Q: The target is UPF0235 protein A3840_02065, from Alphaproteobacteria.

Target sequence: MQASGLILHVRVTPNAGRDAIMGVESRDDGTSVLRVRVAAVPDKGKANAALMALLARALDVPKSSLSLVSGETGRIKALAVKGDADLLAARARALA

Starting nanobody: EVQLVESGGGLVQAGGSLRLSCVASGITISNRIFAWYRQPPGNERDWVATIFLAITMYADSVKGRFTVSRDNAKNTLYLQMNSLEPEDTATYYCWDELNKIWGQGTLVTVSS

The two are predicted to dock like this:
């Protein structure tokens, strides 16, 4: 593979009791998402910021390596993660 | 036996779109690593996209234009190709990483 990163697909539950990564879920439309809970409220990008901080820690990358590609206002989001694609894919697989 | 069968290729004008399908049999596609490759005329196969679990990955040359997806109920992988350019002309193959199996390929020709 000759990629400079990957796209991680997540489903976010904001306003949860705590930040947590809950594993991979197969959805009815045939897609798979990483389920993520954040304590932050879903207002004004707070949930998005908490999501990216949690994922940066989980993937052991700087926060600046993550950017939101789609789903800014929705619960289903796609995040670009910069870095070595093979290493990041292995780290993301471990979160399943 | 495991088989992958691609379809949906054809002739399209530059700027157009196509959706390729890859139907898998003998395996379930969920939780497995699948990829799309393409072989331009007279060239080697180049990686295009990979999907597994909640992850998709794209070659820089197709990022933002191509989307890989799957439909577990139909045991089918898709490659949605938008904003096609003549340089996207190639035979497109799907690939099962675990079993090391290619499909037969489907030809995409993008005219200027």
């Amino acid at each position: 593979m000759q990629a400079s990163g990957l796209i991680l697909h997540v489903r976010v539950t904001p306003n949860a009791g705590r930040d947590a990564i809950m594993g991979v879920e197969s959805r009815d439309d045939g897609t798979s998402v990483l389920r993520v809970r954040v304590a932050a409220v879903p207002d004004k990008g707070k949930a998005n910021a908490a999501l990216m901080a949690l994922l940066a820690r989980a993937l052991d990358v700087p926060k600046s390596s993550l950017s939101l590609v789609s789903g800014e206002t929705g619960r289903i989001k796609a995040l670009a993660v910069k870095g070595d694609a093979d290493l990041l894919a292995a780290r993301a697989r471990a979160l399943a | 036996e495991v088989q992958l069968v691609e379809s949906g290729g054809g002739l399209v004008q530059a700027g157009g779109s196509l959706r390729l399908s890859c139907v898998a049999s003998g395996i379930t596609i969920s939780n497995r690593i699948f990829a799309w490759y393409r072989q331009p005329p007279g060239n080697e196969r180049d990686w295009v996209a990979t999907i597994f679990l909640a992850i998709t990955m794209y070659a820089d040359s197709v990022k933002g234009r191509f989307t890989v997806s799957r439909d577990n109920a139909k045991n089918t992988l898709y490659l949605q190709m938008n904003s096609l350019e003549p340089e996207d002309t190639a035979t497109y193959y799907c690939w099962d990483e675990l079993n090391k199996i290619w499909g037969q390929g489907t030809l995409v020709t993008v005219s200027s």

A: All structures and outcomes here are computed, and none has been checked by experiment.

Q: What does F52V+T56E do to the nanobody?

A: Binder F52 lies against the target's helical A89 and R93, while T56 hydrogen-bonds to target H9 and, backbone to backbone, to I7. The pair is predicted to be tolerated, without gain, so the start remains the running best. Valine keeps only the R93 contact, and glutamate preserves both bonds and rests against H9, which may explain the unchanged result.

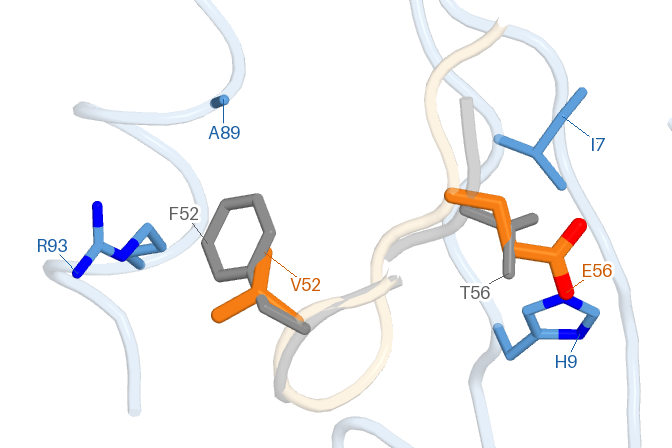
F52V+T56E is shown with old side chains gray, new ones orange, and target I7, H9, A89 and R93 blue. These views use one predicted model apiece and draw its polar contacts as dashes; some don't hold up in repeat predictions, and the text doesn't count them.

Q: And I33N+I55A?

A: Binder I33 only grazes target R93, whereas I55 nestles against L6, A89 and A92. This step is expected to reduce affinity and is dropped. No reliable pose emerges; alanine may be too small for that nonpolar patch, though I33N could contribute.

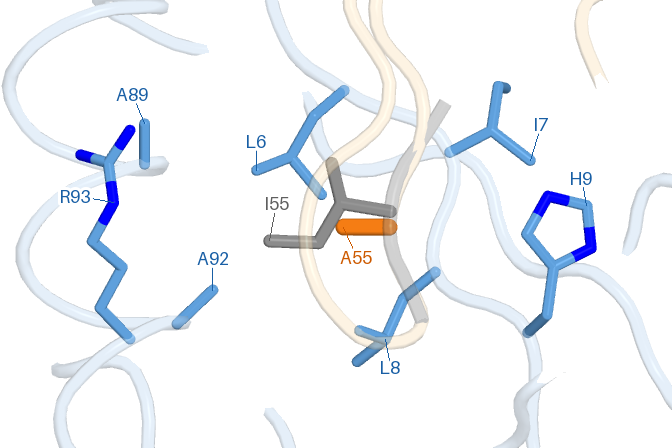
I55A is shown near target L6, A89 and A92.

Q: What about I55A+T56S?

A: These replace the residues touching that patch and the target's I7 and H9. The combination is predicted to be severely damaging and is discarded. The binder cannot be placed confidently, and the substitution shared with the previous step casts suspicion on shrinking I55.

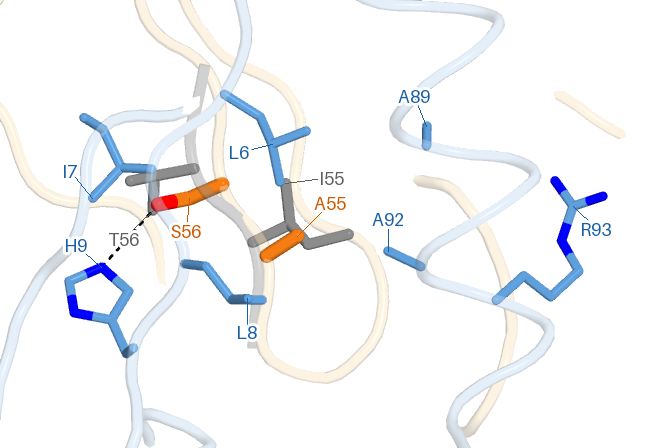
I55A+T56S is shown beside target L6, I7, H9 and A92.

Q: How does A54M+T56E fare?

A: Binder A54 touches target V33 and L34 and pairs its backbone with H9; T56 bonds to I7 and H9. The step is expected to enhance affinity and becomes the running best. M54 keeps those contacts and adds packing against target L8, H9, V24 and A92, while E56 behaves as before. Long, flexible methionine plausibly fills a hydrophobic pocket, though its effect isn't isolated.

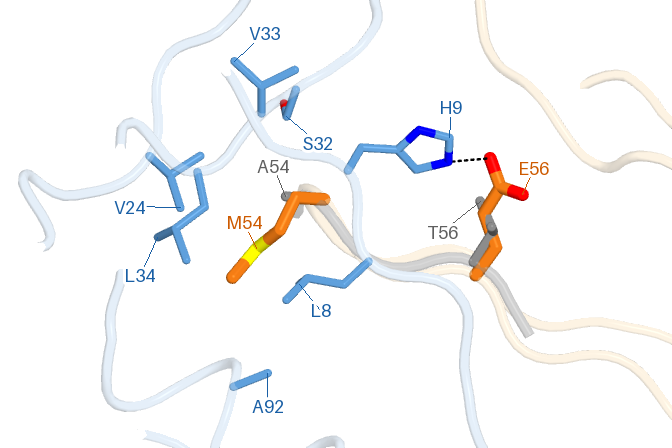
A54M+T56E is shown among target L8, H9, V24, V33, L34 and A92.

Q: From there, what does I55F+E56V do?

A: Binder I55 now contacts target L6 and A92, and E56 bonds to I7 and H9. The pair is expected to reduce affinity sharply and isn't kept. Without a dependable pose, crowding by the ring and loss of a polar partner for H9 are only possibilities.

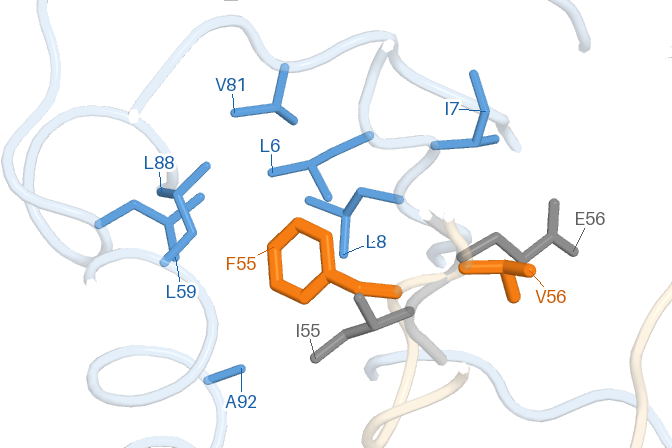
I55F+E56V is shown near target L6, I7, L8 and A92.

Q: And F52S+M54L?

A: Binder F52 leans on target R93, and M54 occupies the pocket around L8 and V24. Predicted to be highly damaging, this variant is set aside. Its placement is uncertain; branched leucine may fit the pocket poorly, or serine may offer R93 too little surface.

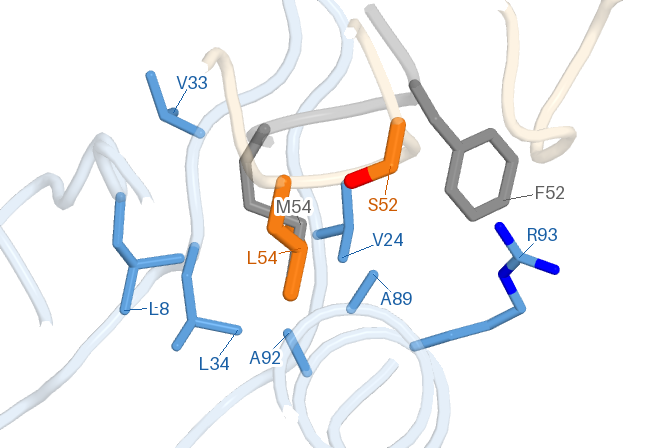
F52S+M54L is shown with target L8, V24, L34 and R93.

Q: What happens with F52L+L53I?

A: Beside F52's contact with target R93, binder L53 brushes target S32 and A96. The step is expected to reduce affinity greatly and is rejected. L52 still meets R93 and I53 reaches target V24, but binder M54 and M57 lose packing against H9 and L6, respectively. Branching nearer the backbone at position 53 might shift the loop.

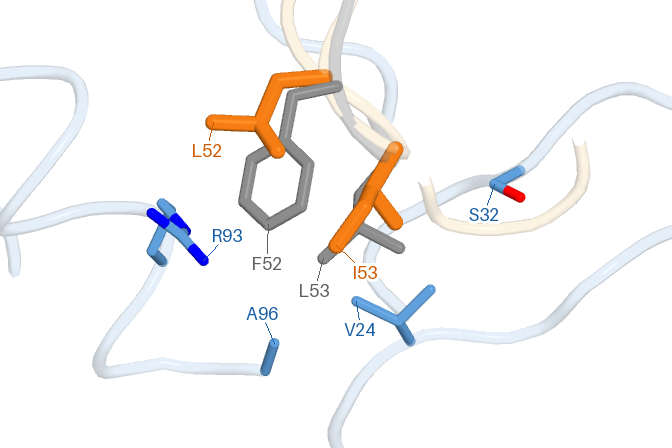
F52L+L53I is shown with target V24, S32, R93 and A96.

Q: How about I55V+E56I?

A: Binder I55 meets target L6 and A92, with E56 along I7 and H9. This pair is predicted to be very damaging, so the running best stands. No trustworthy pose results, but valine offers less packing surface, and isoleucine's side chain cannot hydrogen-bond; either could matter.

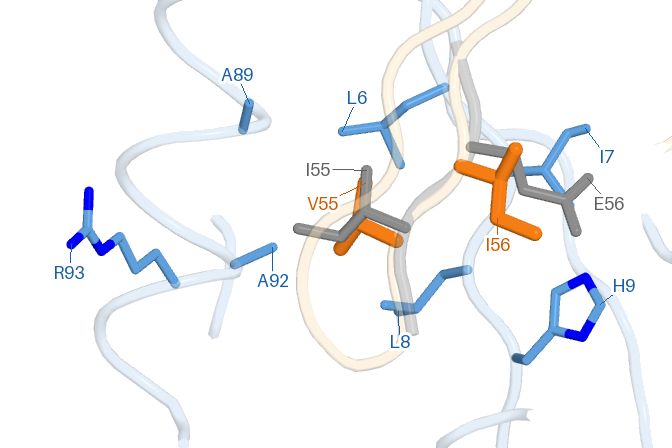
I55V+E56I is shown beside target L6, I7, H9 and A92.

Q: And F52L+I55P?

A: The outgoing F52 touches target R93, and I55 touches L6 and A92. The change is expected to reduce affinity steeply and is abandoned. The binding pose is unresolved. Proline lacks a backbone NH and might distort the stretch that pairs with the target's strand.

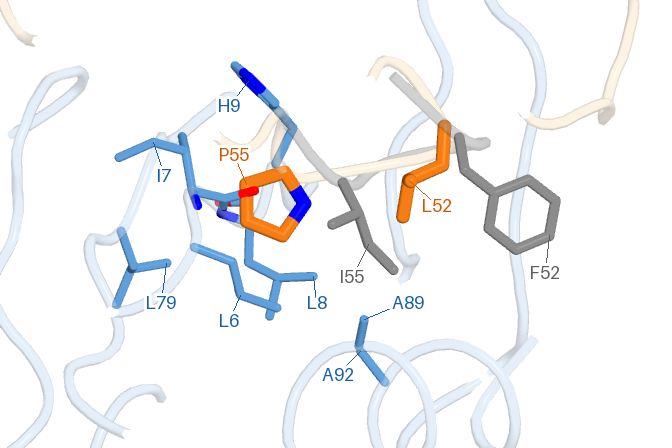
F52L+I55P is laid onto the earlier design's pose, near target L6, I7, H9 and A92.

Q: What does F52Q+M54V bring?

A: Binder F52 rests on target R93, while M54 spans the pocket from L8 to A92. The step is predicted to be strongly damaging and isn't retained. Glutamine gains a hydrogen bond to R93, and valine keeps much of the pocket, but neither V54 nor binder I55 reaches A92. Valine may be too short to bridge strand and helix.

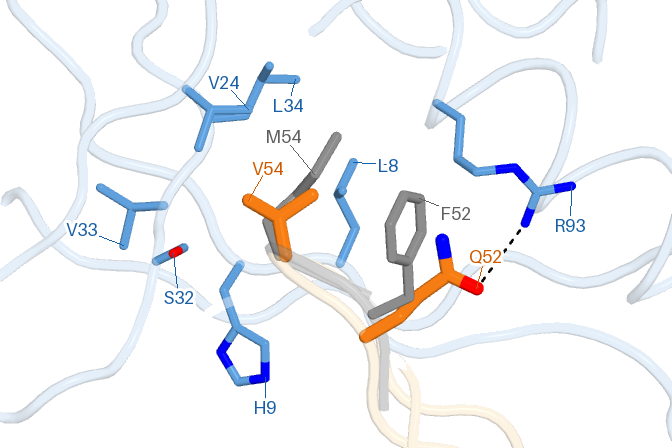
F52Q+M54V is shown with target L8, V24, V33, L34 and R93.

Q: What about F52W+I55F?

A: These enlarge the residues touching target R93, L6 and A92. They are expected to reduce affinity substantially and are dropped. W52 stays against R93, and F55 adds target L8, A89 and R93, but binder M54 loses its packing against H9. The bulk may displace the loop despite the extra contacts.

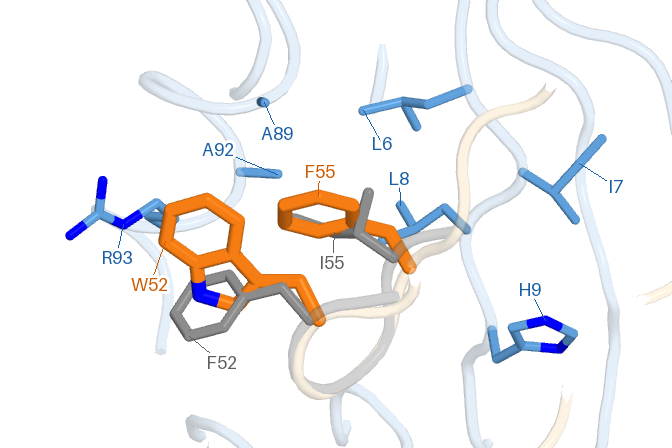
F52W+I55F is shown against target L6, L8, A89, A92 and R93.

Q: And E56F+Y58E?

A: Binder E56 bonds to target I7 and H9, and Y58 covers I7. Together the substitutions are predicted to be severely damaging, and neither is kept. F56 retains the backbone bond but loses H9, E58 leaves I7, and binder K63 loses a hydrogen bond to target S4. The polar and aromatic groups seem better matched to this strand in their previous order.

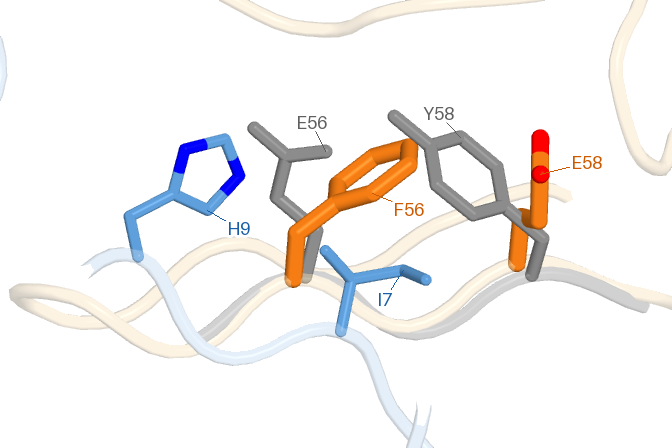
E56F+Y58E is shown beside target I7 and H9.

Q: How does I29V+M54A turn out?

A: Binder I29 has no stable target contact, while M54 fills the pocket. This step is expected to reduce affinity sharply and is discarded. V29 remains unengaged, and A54 loses target L8, V24, L34 and A92, supporting the inference that methionine's reach matters.

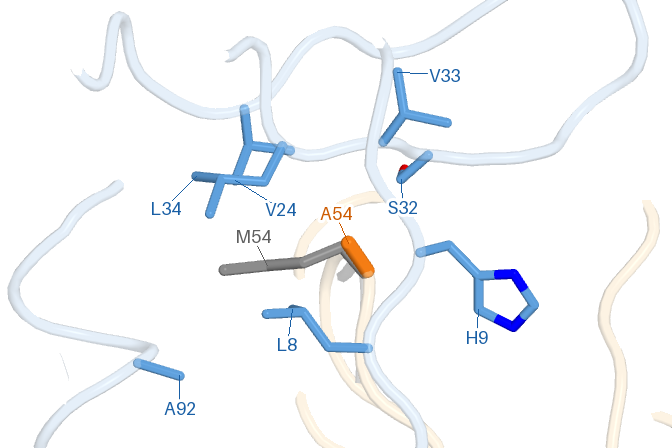
M54A is shown among target L8, V24, L34 and A92.

Q: What follows from L53F+Y58W?

A: Binder L53 skims target S32 and A96, and Y58 sits on I7. The pair is predicted to be damaging, leaving the running best unchanged. F53 settles against S32, but W58 hardly reaches I7, and binder M57 loses target L6. Those losses may outweigh new hydrogen bonds from binder N31 to target S26 and S32.

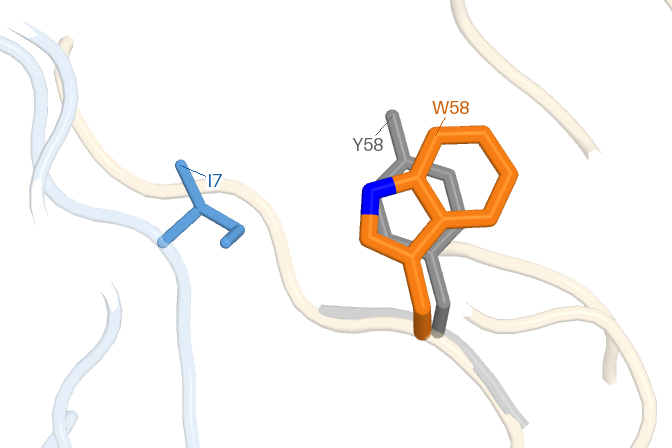
Y58W is shown beside target I7.

Q: And I33G+F52V?

A: Both old residues meet target R93, I33 only faintly. Predicted to be advantageous, this pair becomes the running best. G33 makes no steady contact, but R93 now lies against binder V52 and L53 and forms a salt bridge with binder E97. Binder N31 also bonds to target S26. F52V brought no gain alongside T56E, so shrinking both residues may be what makes room around the arginine.

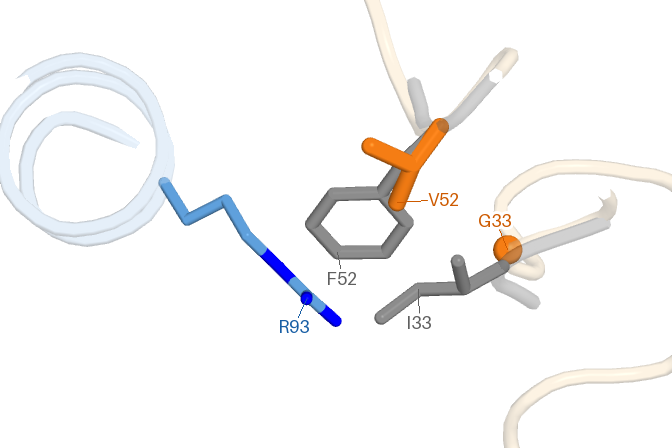
I33G+F52V is shown with target R93.

Q: What does S30N+F34L do?

A: Neither binder residue touches the target consistently. The step is expected to enhance affinity and is carried forward. N30 hydrogen-bonds to target S26, perhaps because its amide reaches farther than serine's hydroxyl, and binder L53 gains target A96. Binder L34 makes no lasting contact, though it could act indirectly.

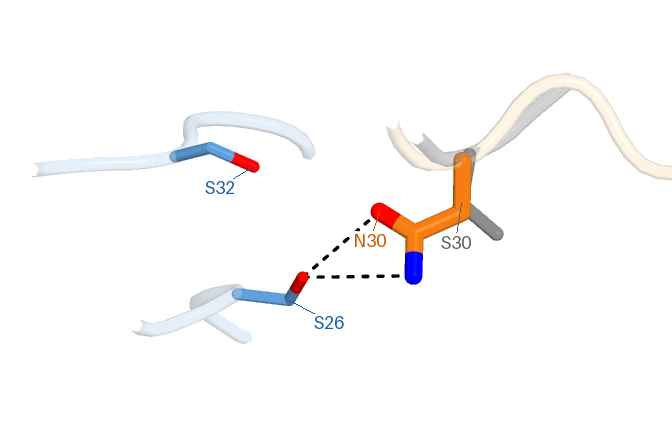
S30N is shown near target S26 and S32.

Q: How about N30S+M54V?

A: Binder N30 holds that bond to target S26, and M54 reaches across to A92. The pair is predicted to be highly damaging and is rejected. Both contacts disappear, although V54 picks up target S32. Valine again looks too short, but the lost bond may share the blame.

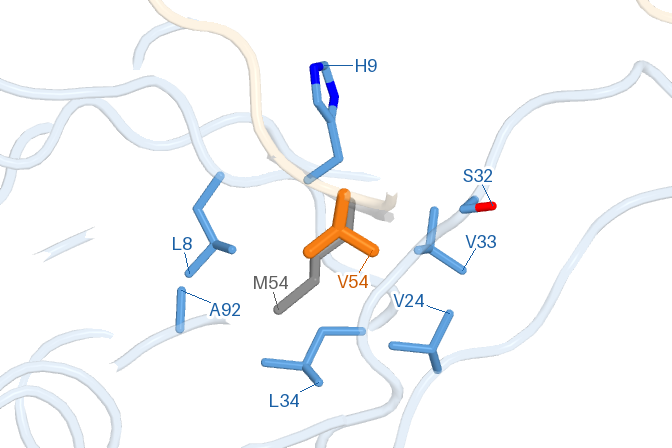
M54V is shown among target L8, V24, S32 and A92.

Q: And L53W+A59Y?

A: Binder L53 lies against target R93 and A96, while A59 grazes Q2. These substitutions are expected to reduce affinity and aren't adopted. W53 keeps both partners and adds target V24, and Y59 rests on Q2, so the contacts don't explain the decline.

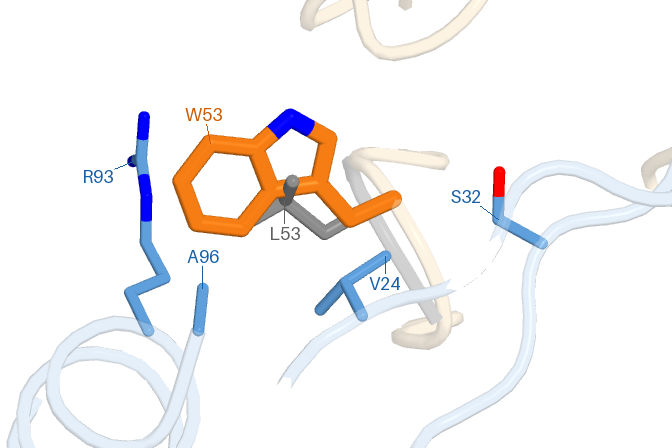
L53W is shown with target V24, R93 and A96.

Q: What about A59L+N99T?

A: Binder A59 has that faint contact with target Q2, and N99 has no steady partner. The step is predicted to be advantageous and becomes the running best. L59 merely brushes target M1 and T99 remains unengaged, leaving the gain unexplained.

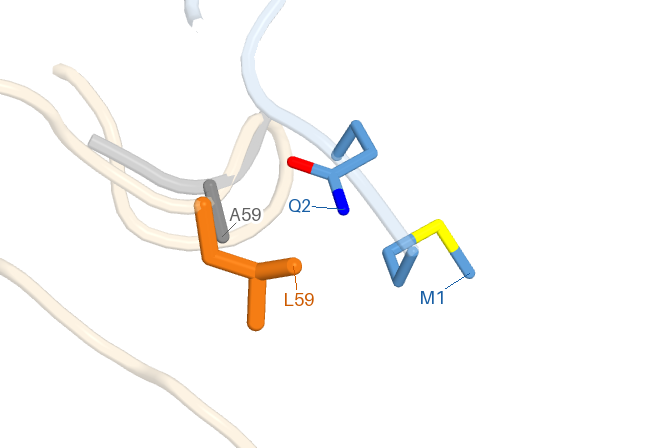
A59L is shown near target M1 and Q2.

Q: Which design is best overall?

A: It carries S30N+I33G+F34L+F52V+A54M+T56E+A59L+N99T, which together are expected to enhance affinity greatly over the start, with a confidently modelled interface.

Final sequence: EVQLVESGGGLVQAGGSLRLSCVASGITINNRGLAWYRQPPGNERDWVATIVLMIEMYLDSVKGRFTVSRDNAKNTLYLQMNSLEPEDTATYYCWDELTKIWGQGTLVTVSS

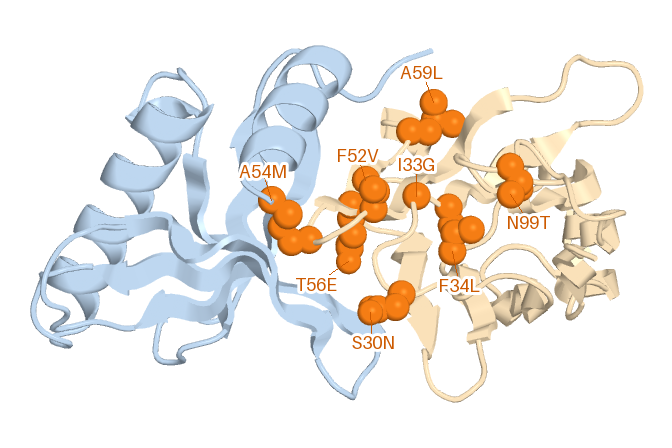
The final complex shows the target in pale blue, the binder in pale orange and substituted side chains as orange spheres.

Q: What does this target want from a binder?

A: The predictions favor a CDR2 loop whose backbone at positions 54 and 56 pairs with target H9 and I7. They favor methionine at 54 for the hydrophobic pocket, isoleucine at 55 against target L6 and A92, and a hydrogen-bonding side chain at 56 for H9, with binder M57 covering target L6, A85 and A89. Around target R93, they prefer the binder's small G33 and V52, aliphatic L53 and acidic E97, while binder asparagines 30 and 31 suit target S26.

They disfavor shorter or branched residues at 54, replacing I55, nonpolar residues at 56, aromatics at 53 and replacing Y58. Because the substitutions come in pairs, each single-position preference remains an inference.